# Mutations in an antibody Fv directed at a bacterial monooxygenase

The starting design was an antibody Fv modelled against a largely helical face of a bacterial antibiotic biosynthesis monooxygenase.

Target sequence: MIEAVSKLFAKEDKIEDLISVFKEMVEPTKKEKGYILYEMYQDKDNPSVLIVLEQWESKEDFDAHCSSEHFYRIVPQMLACMDKESEVNICHRVA

Starting design: VH: QVQLVQSGAEVKKPGASVKVSCKASGYNIELYAMNWMRQAPGQGLEWMGWILKWSDATTYADKFQGRVTFTLDTSISTAYMELSRLRSDDTAVYYCARALNLGLLFIPAKWGQGTLVTVSS VL: DVVMTQSPLSLPVTLGQPASISCRSSQSVLHLGPVNFLHWYLQKPGQSPQLLIYLASLQYWGVPDRFSGSGSGTDFTLKISRVEAEDVGVYYCMQSLHEPYTFGQGTKLEIK

In silico complex, binder last:
């Protein structure tokens, strides 16, 4: 199982655009082999900070997501809404 | 802040090998591909390949296949490029550069400061 | 290998004026419809290259808005709307779709 937490930093005038573009990623992602969880949350105190939680059955399934047609089509649009590069942590559940 | 700090300049004789280090900070070196490029004096840039620990994958440009080896020491967050059987036309500044993002095909984005390797008899 | 051809190779520009650099690839760098694996770098004197534009038209973070990229397939353009003194250096286009990844020969921008 792969568990990932990504922190995204939206441009202040592009927050809603980033959220909207991410929503376009959700349905194709749910159809992928090995999908378990793919959700975005907004920091309540800092609206420009978005948190993506992901869970995949395998490393191979996660890698397939990162090379999918919808990833290549949508991720560039997400990057255009961001103020700086994201922070990505590969995690494991401890509680 | 992502930083790549490379080892110092080297002077080598033809037939020797050189091993250039690239110490990464500010990110997990296992998750992003590390590209290697070189630039001969007064010349343009040449891509040598990349290594990605996440996928246990390494790609070398055909020109360097058999002479170059990329490795990682994840315990000290350091990438290495070793070039063997050096010739005078291997004289160049060698650069490491971290990929822009996961999954977006290894675009060199964050560059080290470069390492001059001089090959002379 | 995919050959990247830049034009011009030398670009003297008056401070505050626009500049334009062309890059042409010998094979298409368009992948999966809208994504062009074409990138622009600036190498300032004595420095390592820095990424300016990626995927043809996206500005790298921290790059001034006066830099823009356009094009698709085989023909690409980097534009600087108003050249500043800090823009002096060599500009390279680079493709990362076809192995080996290849750079253009460079365009040296100078203030005249």
């Amino acid at each position: 199982m792969i568990e990932a937490v990504s922190k995204l930093f939206a441009k202040e005038d592009k927050i809603e655009d980033l959220i909207s573009v991410f929503k376009e990623m959700v349905e194709p992602t749910k159809k992928e082999k090995g999908y378990i969880l793919y959700e975005m949350y907004q920091d309540k105190d800092n609206p420009s900070v978005l948190i993506v939680l992901e869970q995949w059955e395998s490393k191979e399934d996660f890698d397939a997501h990162c090379s999918s047609e919808h990833f290549y089509r949508i991720v560039p649009q997400m990057l255009a809404c961001m103020d700086k590069e994201s922070e990505v942590n590969i995690c494991h559940r401890v509680a | 802040q992502v930083q790549l700090v490379q080892s110092g300049a080297e002077v080598k004789k033809p037939g020797a090998s050189v091993k250039v280090s690239c110490k990464a900070s500010g990110y997990n070196i296992e998750l992003y591909a590390m590209n290697w490029m070189r630039q001969a004096p007064g010349q343009g840039l040449e891509w040598m390949g990349w290594i990605l620990k996440w996928s246990d994958a390494t790609t070398y440009a055909d020109k360097f296949q058999g002479r170059v080896t990329f490795t990682l020491d994840t315990s000290i967050s350091t990438a290495y490029m070793e070039l063997s059987r050096l010739r005078s036309d291997d004289t160049a500044v060698y650069y490491c550069a971290r990929a822009l993002n996961l999954g977006l095909l290894f675009i060199p984005a964050k560059w080290g400061q470069g390492t001059l390797v001089t090959v002379s008899s | 290998d995919v050959v990247m051809t830049q034009s011009p190779l030398s670009l003297p520009v008056t401070l505050g004026q626009p500049a334009s650099i062309s890059c042409r690839s010998s094979q298409s760098v368009l992948h999966l419809g809208p994504v062009n694996f074409l990138h622009w770098y600036l190498q300032k004197p004595g420095q390592s290259p820095q990424l300016l534009i990626y995927l043809a038209s996206l500005q790298y973070w921290g790059v001034p808005d006066r830099f823009s990229g356009s094009g698709s397939g085989t023909d690409f353009t980097l534009k600087i709307s108003r050249v500043e003194a800090e823009d002096v250096g060599v500009y390279y286009c680079m493709q990362s779709l076809h192995e080996p990844y290849t750079f253009g020969q460079g365009t040296k921008l100078e203030i005249k």

Binder residues are labelled heavy or light and numbered sequentially along each chain; unlabelled residues belong to the target. Heavy Leu104 and Leu105 joined light Leu32, Val35 and Phe37 around the target's helical Tyr72. Heavy Trp54 lay against Ile2, Lys59, Phe62 and Ile90, while light CDR-L2 covered Pro76, Leu79 and the stretch from Met82 to Glu85. Heavy Arg98 formed a salt bridge with Glu85.

All structures and binding outcomes here were predicted by computation, and none was measured.

## Arginine in place of heavy Tyr32

In CDR-H1, heavy Tyr32 only grazed Ser86 and Val88. With arginine there, predicted binding was unchanged, and the starting design remained the parent. The arginine found no lasting partner, and light Trp61 no longer rested against Met82.

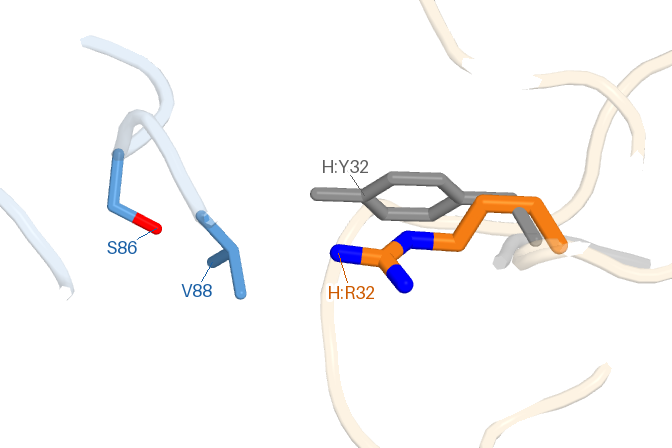
Arginine (orange) in place of heavy Tyr32 (gray), with target Ser86 and Val88 in blue. Dashes in these pictures mark polar contacts in a single prediction; some don't hold up in repeat predictions, and the text doesn't count them.

## Leucine in place of heavy Tyr32

The same lightly engaged tyrosine was next changed to leucine. Predicted binding improved, and this mutant became the parent. Leucine made no steady contact itself, but heavy Asn101 gained a backbone hydrogen bond to Glu85 and heavy Trp54 settled against Asp63, although other contacts with Tyr72 and Met82 lapsed. The benefit was probably indirect, arising from how neighbouring loops sat.

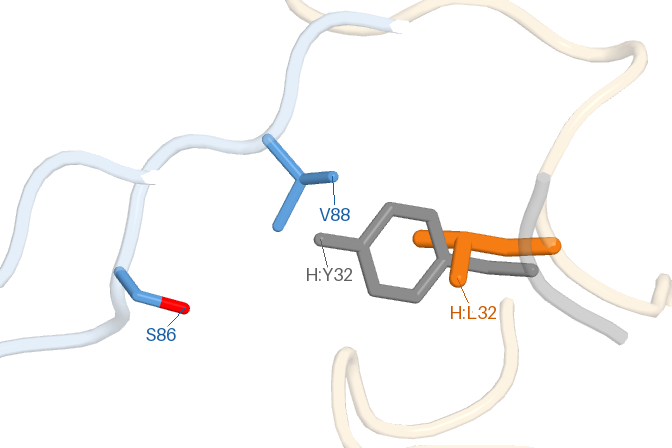
Leucine in place of heavy Tyr32, with target Ser86 and Val88.

## Leucine in place of light Pro34

Light Pro34, in CDR-L1, rested against Arg73. Replacing it with leucine was expected to help, and the mutation was carried forward. Leucine kept that contact and also reached Glu69, a helical turn away, suggesting that a longer side chain better covered the nonpolar stems of these charged residues.

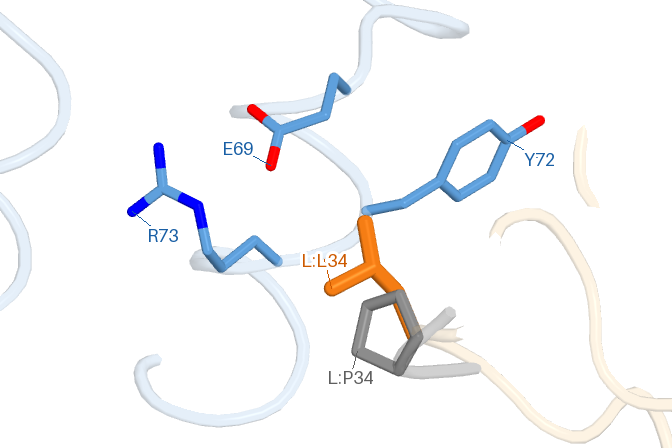
Leucine in place of light Pro34, with target Glu69, Tyr72 and Arg73.

## Phenylalanine in place of heavy Leu102

Heavy Leu102, in CDR-H3, touched Val75 and Leu79. Phenylalanine left predicted binding about the same and was not retained. Its ring lay against Phe62, Cys66 and Val88 instead, while light Leu58 lost Leu79 and Ala80. One hydrophobic patch had apparently been traded for another.

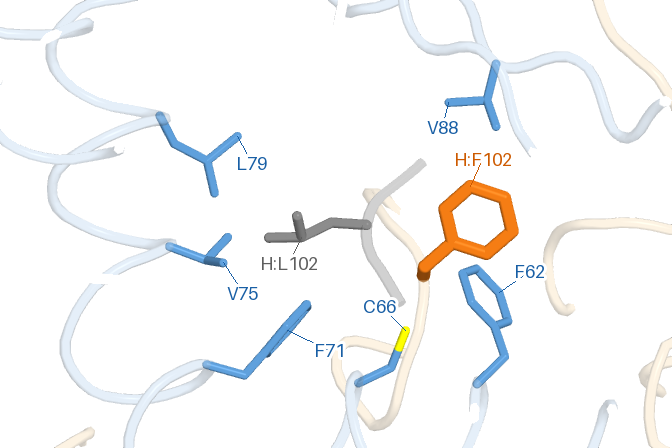
Phenylalanine in place of heavy Leu102, with target Phe62, Cys66, Val75, Leu79 and Val88.

## Tyrosine in place of light Trp61

Light Trp61 lay along Leu79 and loop residues Asp83 to Glu85, and hydrogen-bonded to the Met82 backbone. The tyrosine mutant matched the parent in predicted binding and was set aside. It lost that bond and the Leu79 contact but covered Met82 to Glu85, so a smaller aromatic ring seemed sufficient.

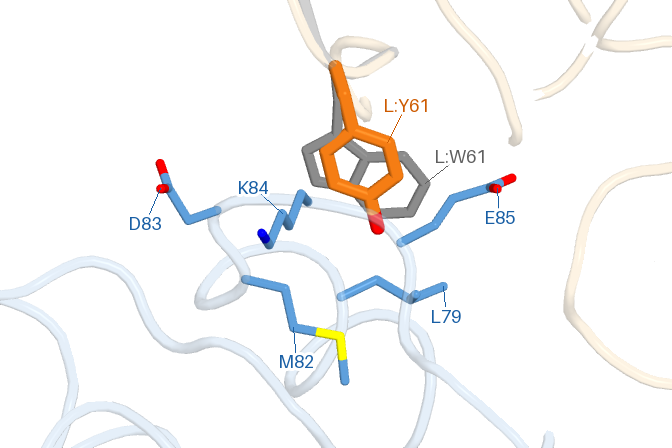
Tyrosine in place of light Trp61, with target Leu79 and Met82 to Glu85.

## Tryptophan in place of light His31

Light His31 was among the CDR-L1 residues touching Tyr72. Tryptophan here was expected to hurt, so histidine stayed. The new ring still met Tyr72, and the contacts did not explain the loss, though the bulky indole may have fitted this crowded site poorly.

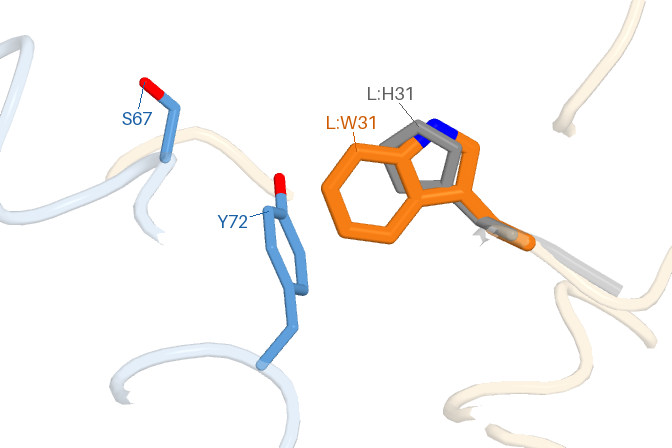
Tryptophan in place of light His31, with target Ser67 and Tyr72.

## Aspartate in place of heavy Ser55 and valine in place of heavy Leu102

Heavy Ser55, in CDR-H2, had no stable target contact, while heavy Leu102 touched Val75 and Leu79. Together the mutations made no appreciable difference to predicted binding, and neither was kept. Aspartate sat near the similarly charged Asp63, and valine reached only Leu79. Both changes looked unfavourable, leaving the tolerance unexplained.

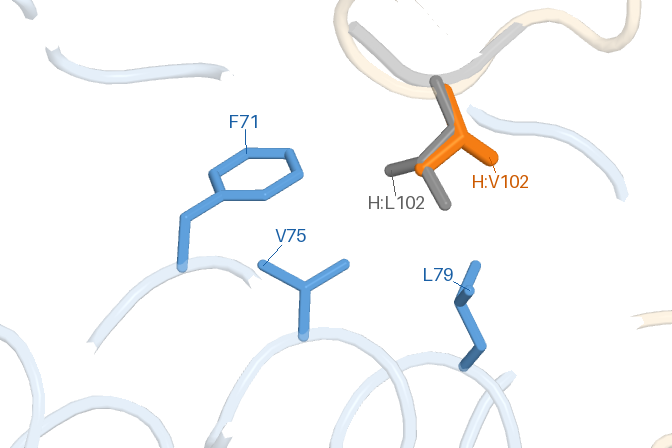
Valine in place of heavy Leu102, with target Phe71, Val75 and Leu79.

## Aspartate in place of heavy Leu104 and proline in place of light Leu34

In the parent, heavy Leu104 lay against Asp63, and light Leu34 against Glu69 and Arg73. Predicted binding was reduced in the double mutant, which was dropped. Aspartate merely brushed Asp63, Cys66, Ser67 and Tyr72, and proline held no steady contact. Undoing the earlier gain at light position 34 probably contributed; any cost of an acid near Asp63 could not be separated from it.

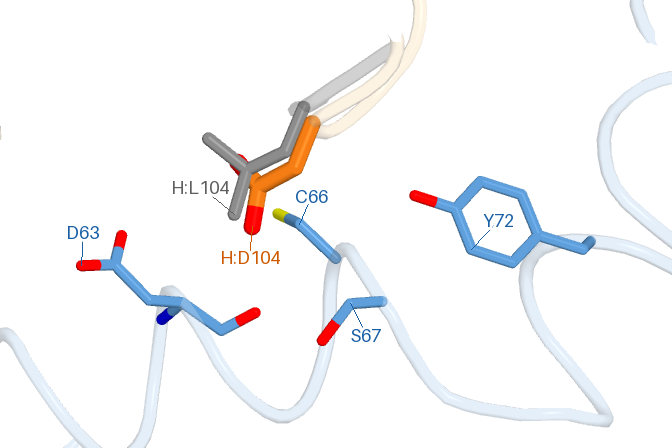
Aspartate in place of heavy Leu104, with target Asp63, Cys66, Ser67 and Tyr72.

## Arginine in place of light Leu32

Light Leu32 leaned on Tyr72. Arginine was expected neither to help nor to hurt, and the parent stood. It preserved the Tyr72 contact, reached Glu69 and hydrogen-bonded to the Ser67 backbone. The cost of removing water from a charged group may have offset these additions.

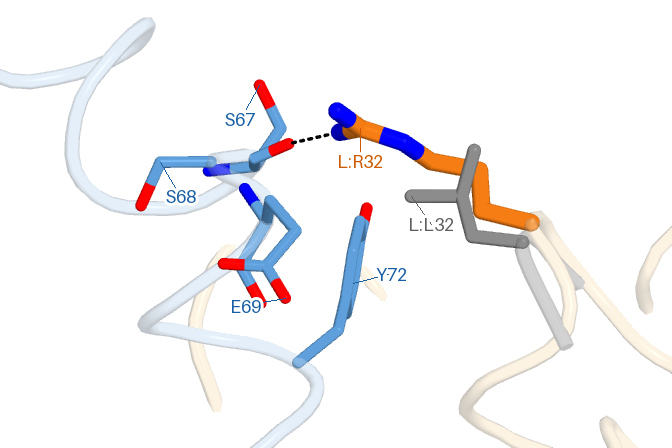
Arginine in place of light Leu32, with target Ser67, Ser68, Glu69 and Tyr72.

## Phenylalanine in place of light Tyr54

The framework residue light Tyr54 touched Leu79. Removing its hydroxyl left predicted binding unchanged, and tyrosine was kept. Phenylalanine made the same contact, implying that the hydroxyl added little beside this nonpolar residue.

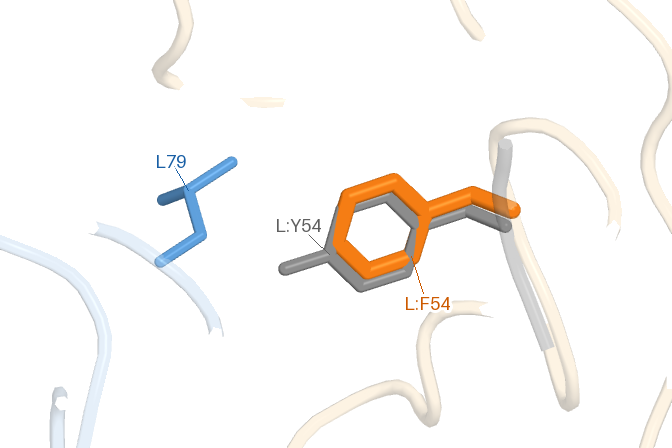
Phenylalanine in place of light Tyr54, with target Leu79.

## Leucine in place of light Val35

Light Val35 also bordered Tyr72. Leucine reduced predicted binding and was discarded. It touched Pro76 as well as Tyr72, and heavy Leu104 regained Tyr72, but light Leu58 lost Leu79 and Ala80. The longer side chain may have wedged CDR-L2 away from that surface.

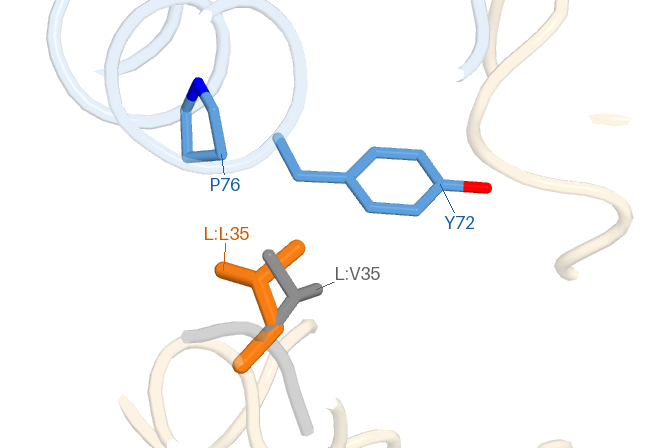
Leucine in place of light Val35, with target Tyr72 and Pro76.

## Phenylalanine in place of both heavy Leu102 and heavy Leu105

Within CDR-H3, heavy Leu102 contacted Val75 and Leu79, and heavy Leu105 contacted Tyr72. Making both aromatic improved predicted binding, and this mutant became the parent.

Heavy Phe102 now nestled among Phe71, Tyr72, Val75, Pro76 and Leu79, while heavy Phe105 stayed on Tyr72. Between them, heavy Gly103 gained a main-chain hydrogen bond with the Cys66 backbone, and heavy Leu104 gained contact with Ser67 and a backbone hydrogen bond to Tyr72. Heavy Phe102 alone had been neutral and had sat elsewhere, so the rings may have cooperated to seat the loop. Heavy Phe105 was not tested alone, however, and the credit belonged to the pair.

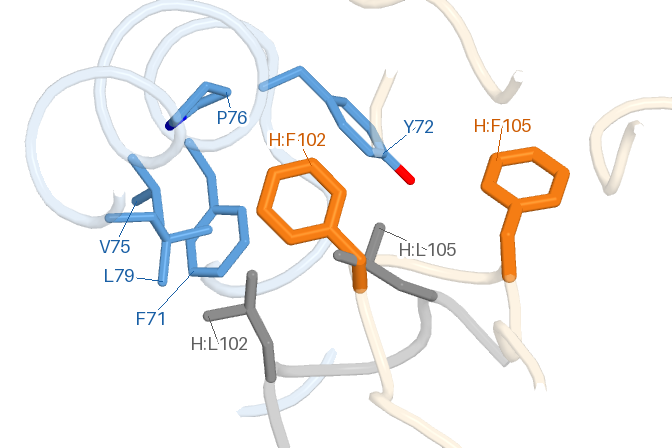
Phenylalanine in place of heavy Leu102 and Leu105, with the old binder overlaid on the new pose beside target Phe71, Tyr72, Val75, Pro76 and Leu79.

## Tyrosine in place of heavy Arg98 and methionine in place of light His31

Heavy Arg98 supplied the salt bridge to Glu85, and light His31 touched Tyr72. This combination was expected to hurt and was not adopted. The new tyrosine only skimmed Glu85; methionine still met Tyr72, but light Leu32 no longer did. Losing the charge pair was a plausible cause, although neither mutation was isolated.

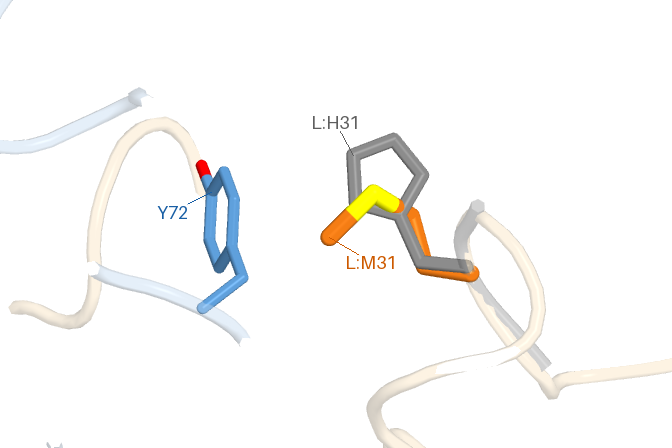
Methionine in place of light His31, with target Tyr72.

## Threonine in place of heavy Gly103 and arginine in place of heavy Phe105

Heavy Gly103 hydrogen-bonded to the Cys66 backbone, and heavy Phe105 lay on Tyr72. Predicted binding fell when both were replaced, so the parent was retained. Threonine touched Cys66 and Phe71 without the backbone bond, and arginine left Tyr72 for a salt bridge with Asp63. Heavy Phe102 shifted from Phe71, Tyr72 and Val75 toward Phe62 and Val88. The new charge pair apparently could not compensate for the rearranged loop.

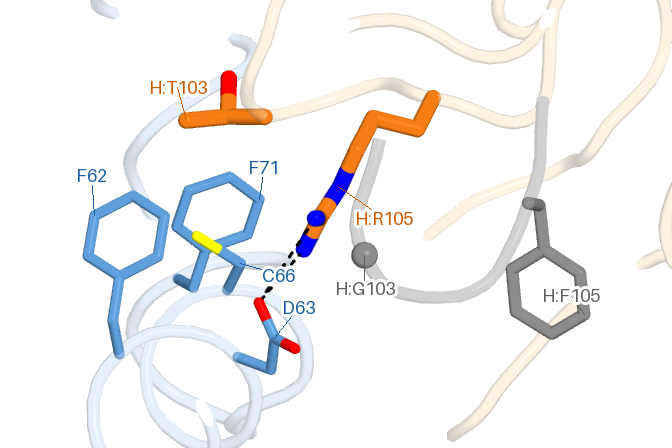
Threonine in place of heavy Gly103 and arginine in place of heavy Phe105, with the old binder overlaid on the new pose beside target Phe62, Asp63, Cys66 and Phe71.

## Tyrosine in place of light Leu34

In this parent, light Leu34 spanned Glu69, Tyr72 and Arg73. Predicted binding held steady with tyrosine, and leucine stayed. Tyrosine hydrogen-bonded to Glu69 and still touched Arg73 but gave up Tyr72, probably a roughly even exchange.

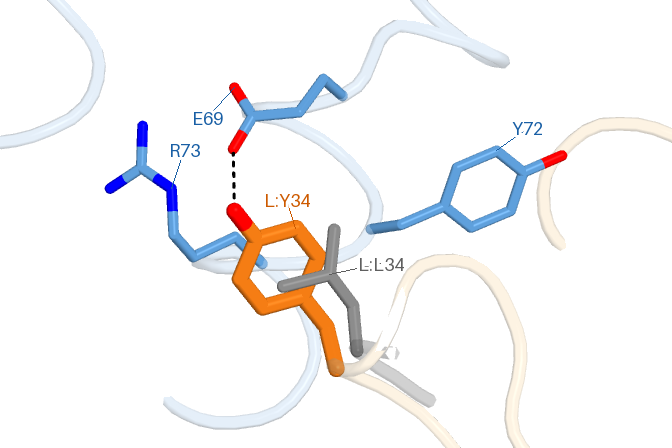
Tyrosine in place of light Leu34, with target Glu69, Tyr72 and Arg73.

## Leucine in place of light Phe37

Light Phe37 was another neighbour of Tyr72. The leucine mutant was predicted to bind about as well as the parent and was not carried forward. Leucine lost steady contact with the target and heavy Gly103 lost its backbone bond, while light Leu55 gained Pro76. Neither lost interaction seemed indispensable.

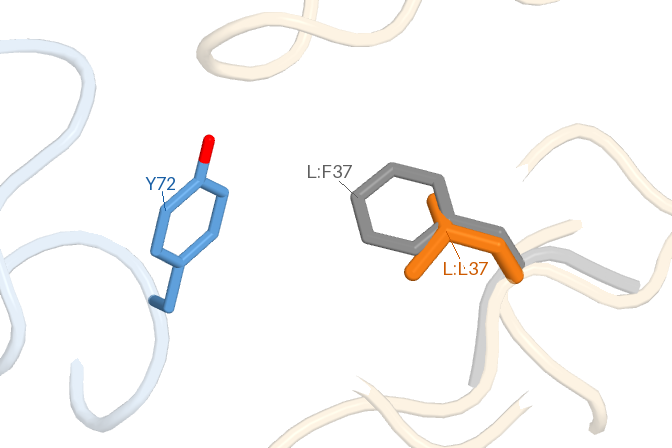
Leucine in place of light Phe37, with target Tyr72.

## Methionine in place of heavy Phe105 and asparagine in place of light Leu34

Both original residues touched Tyr72, and light Leu34 also covered Glu69 and Arg73. Predicted binding was greatly reduced, and the mutant was rejected. Methionine made only glancing contact with Tyr72, as did asparagine with Glu69 and Arg73, and heavy Phe102 again slipped toward Phe62. Loosening both chains' hold on this helix probably caused the large loss, though each mutation's share was unknown.

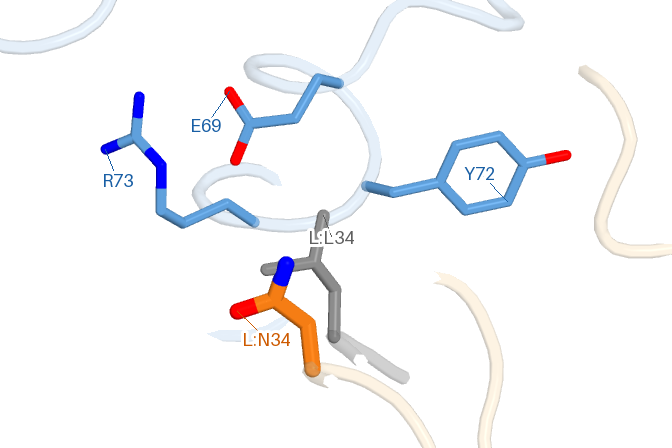
Asparagine in place of light Leu34, with target Glu69, Tyr72 and Arg73.

## The final design and the target's preferences

The best design carried leucine in place of heavy Tyr32 and light Pro34, and phenylalanine in place of heavy Leu102 and Leu105. Its predicted binding was far better than that of the starting design, and its interface was modelled with confidence.

Final design: VH: QVQLVQSGAEVKKPGASVKVSCKASGYNIELLAMNWMRQAPGQGLEWMGWILKWSDATTYADKFQGRVTFTLDTSISTAYMELSRLRSDDTAVYYCARALNFGLFFIPAKWGQGTLVTVSS VL: DVVMTQSPLSLPVTLGQPASISCRSSQSVLHLGLVNFLHWYLQKPGQSPQLLIYLASLQYWGVPDRFSGSGSGTDFTLKISRVEAEDVGVYYCMQSLHEPYTFGQGTKLEIK

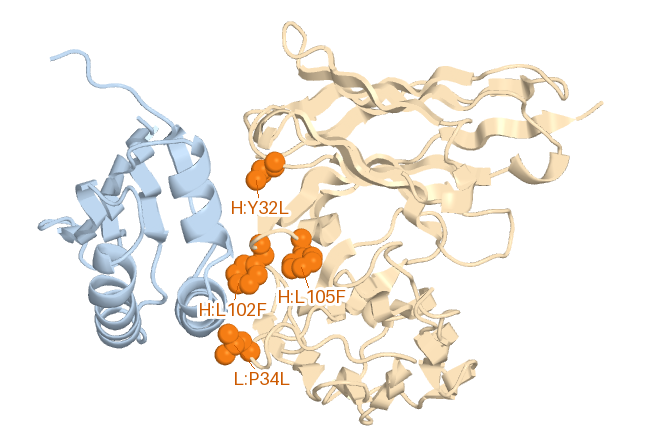
The final complex, with the target pale blue, the binder pale orange and side chains that differ from the start as orange spheres.

The predictions favoured a largely hydrophobic enclosure of Tyr72 and its helix: paired aromatic rings at heavy positions 102 and 105, a side chain with the reach of leucine or tyrosine at light 34, and compact valine at light 35. Flanking contacts came from heavy Trp54 at Lys59, Phe62 and Asp63, heavy Arg98 at Glu85, light Leu58 at Pro76, Leu79 and Ala80, and an aromatic residue at light 61 beside Asp83 and Lys84. Leucine was preferred at heavy 32 despite making no steady contact.

The predictions disfavoured extra bulk at light 31 and 35, along with combinations that put proline or asparagine at light 34, removed the Glu85 salt bridge or drew heavy Phe102 and Phe105 away from Tyr72. New side-chain hydrogen bonds and salt bridges brought no predicted gain in these mutants; close nonpolar contact along the helix appeared to matter more.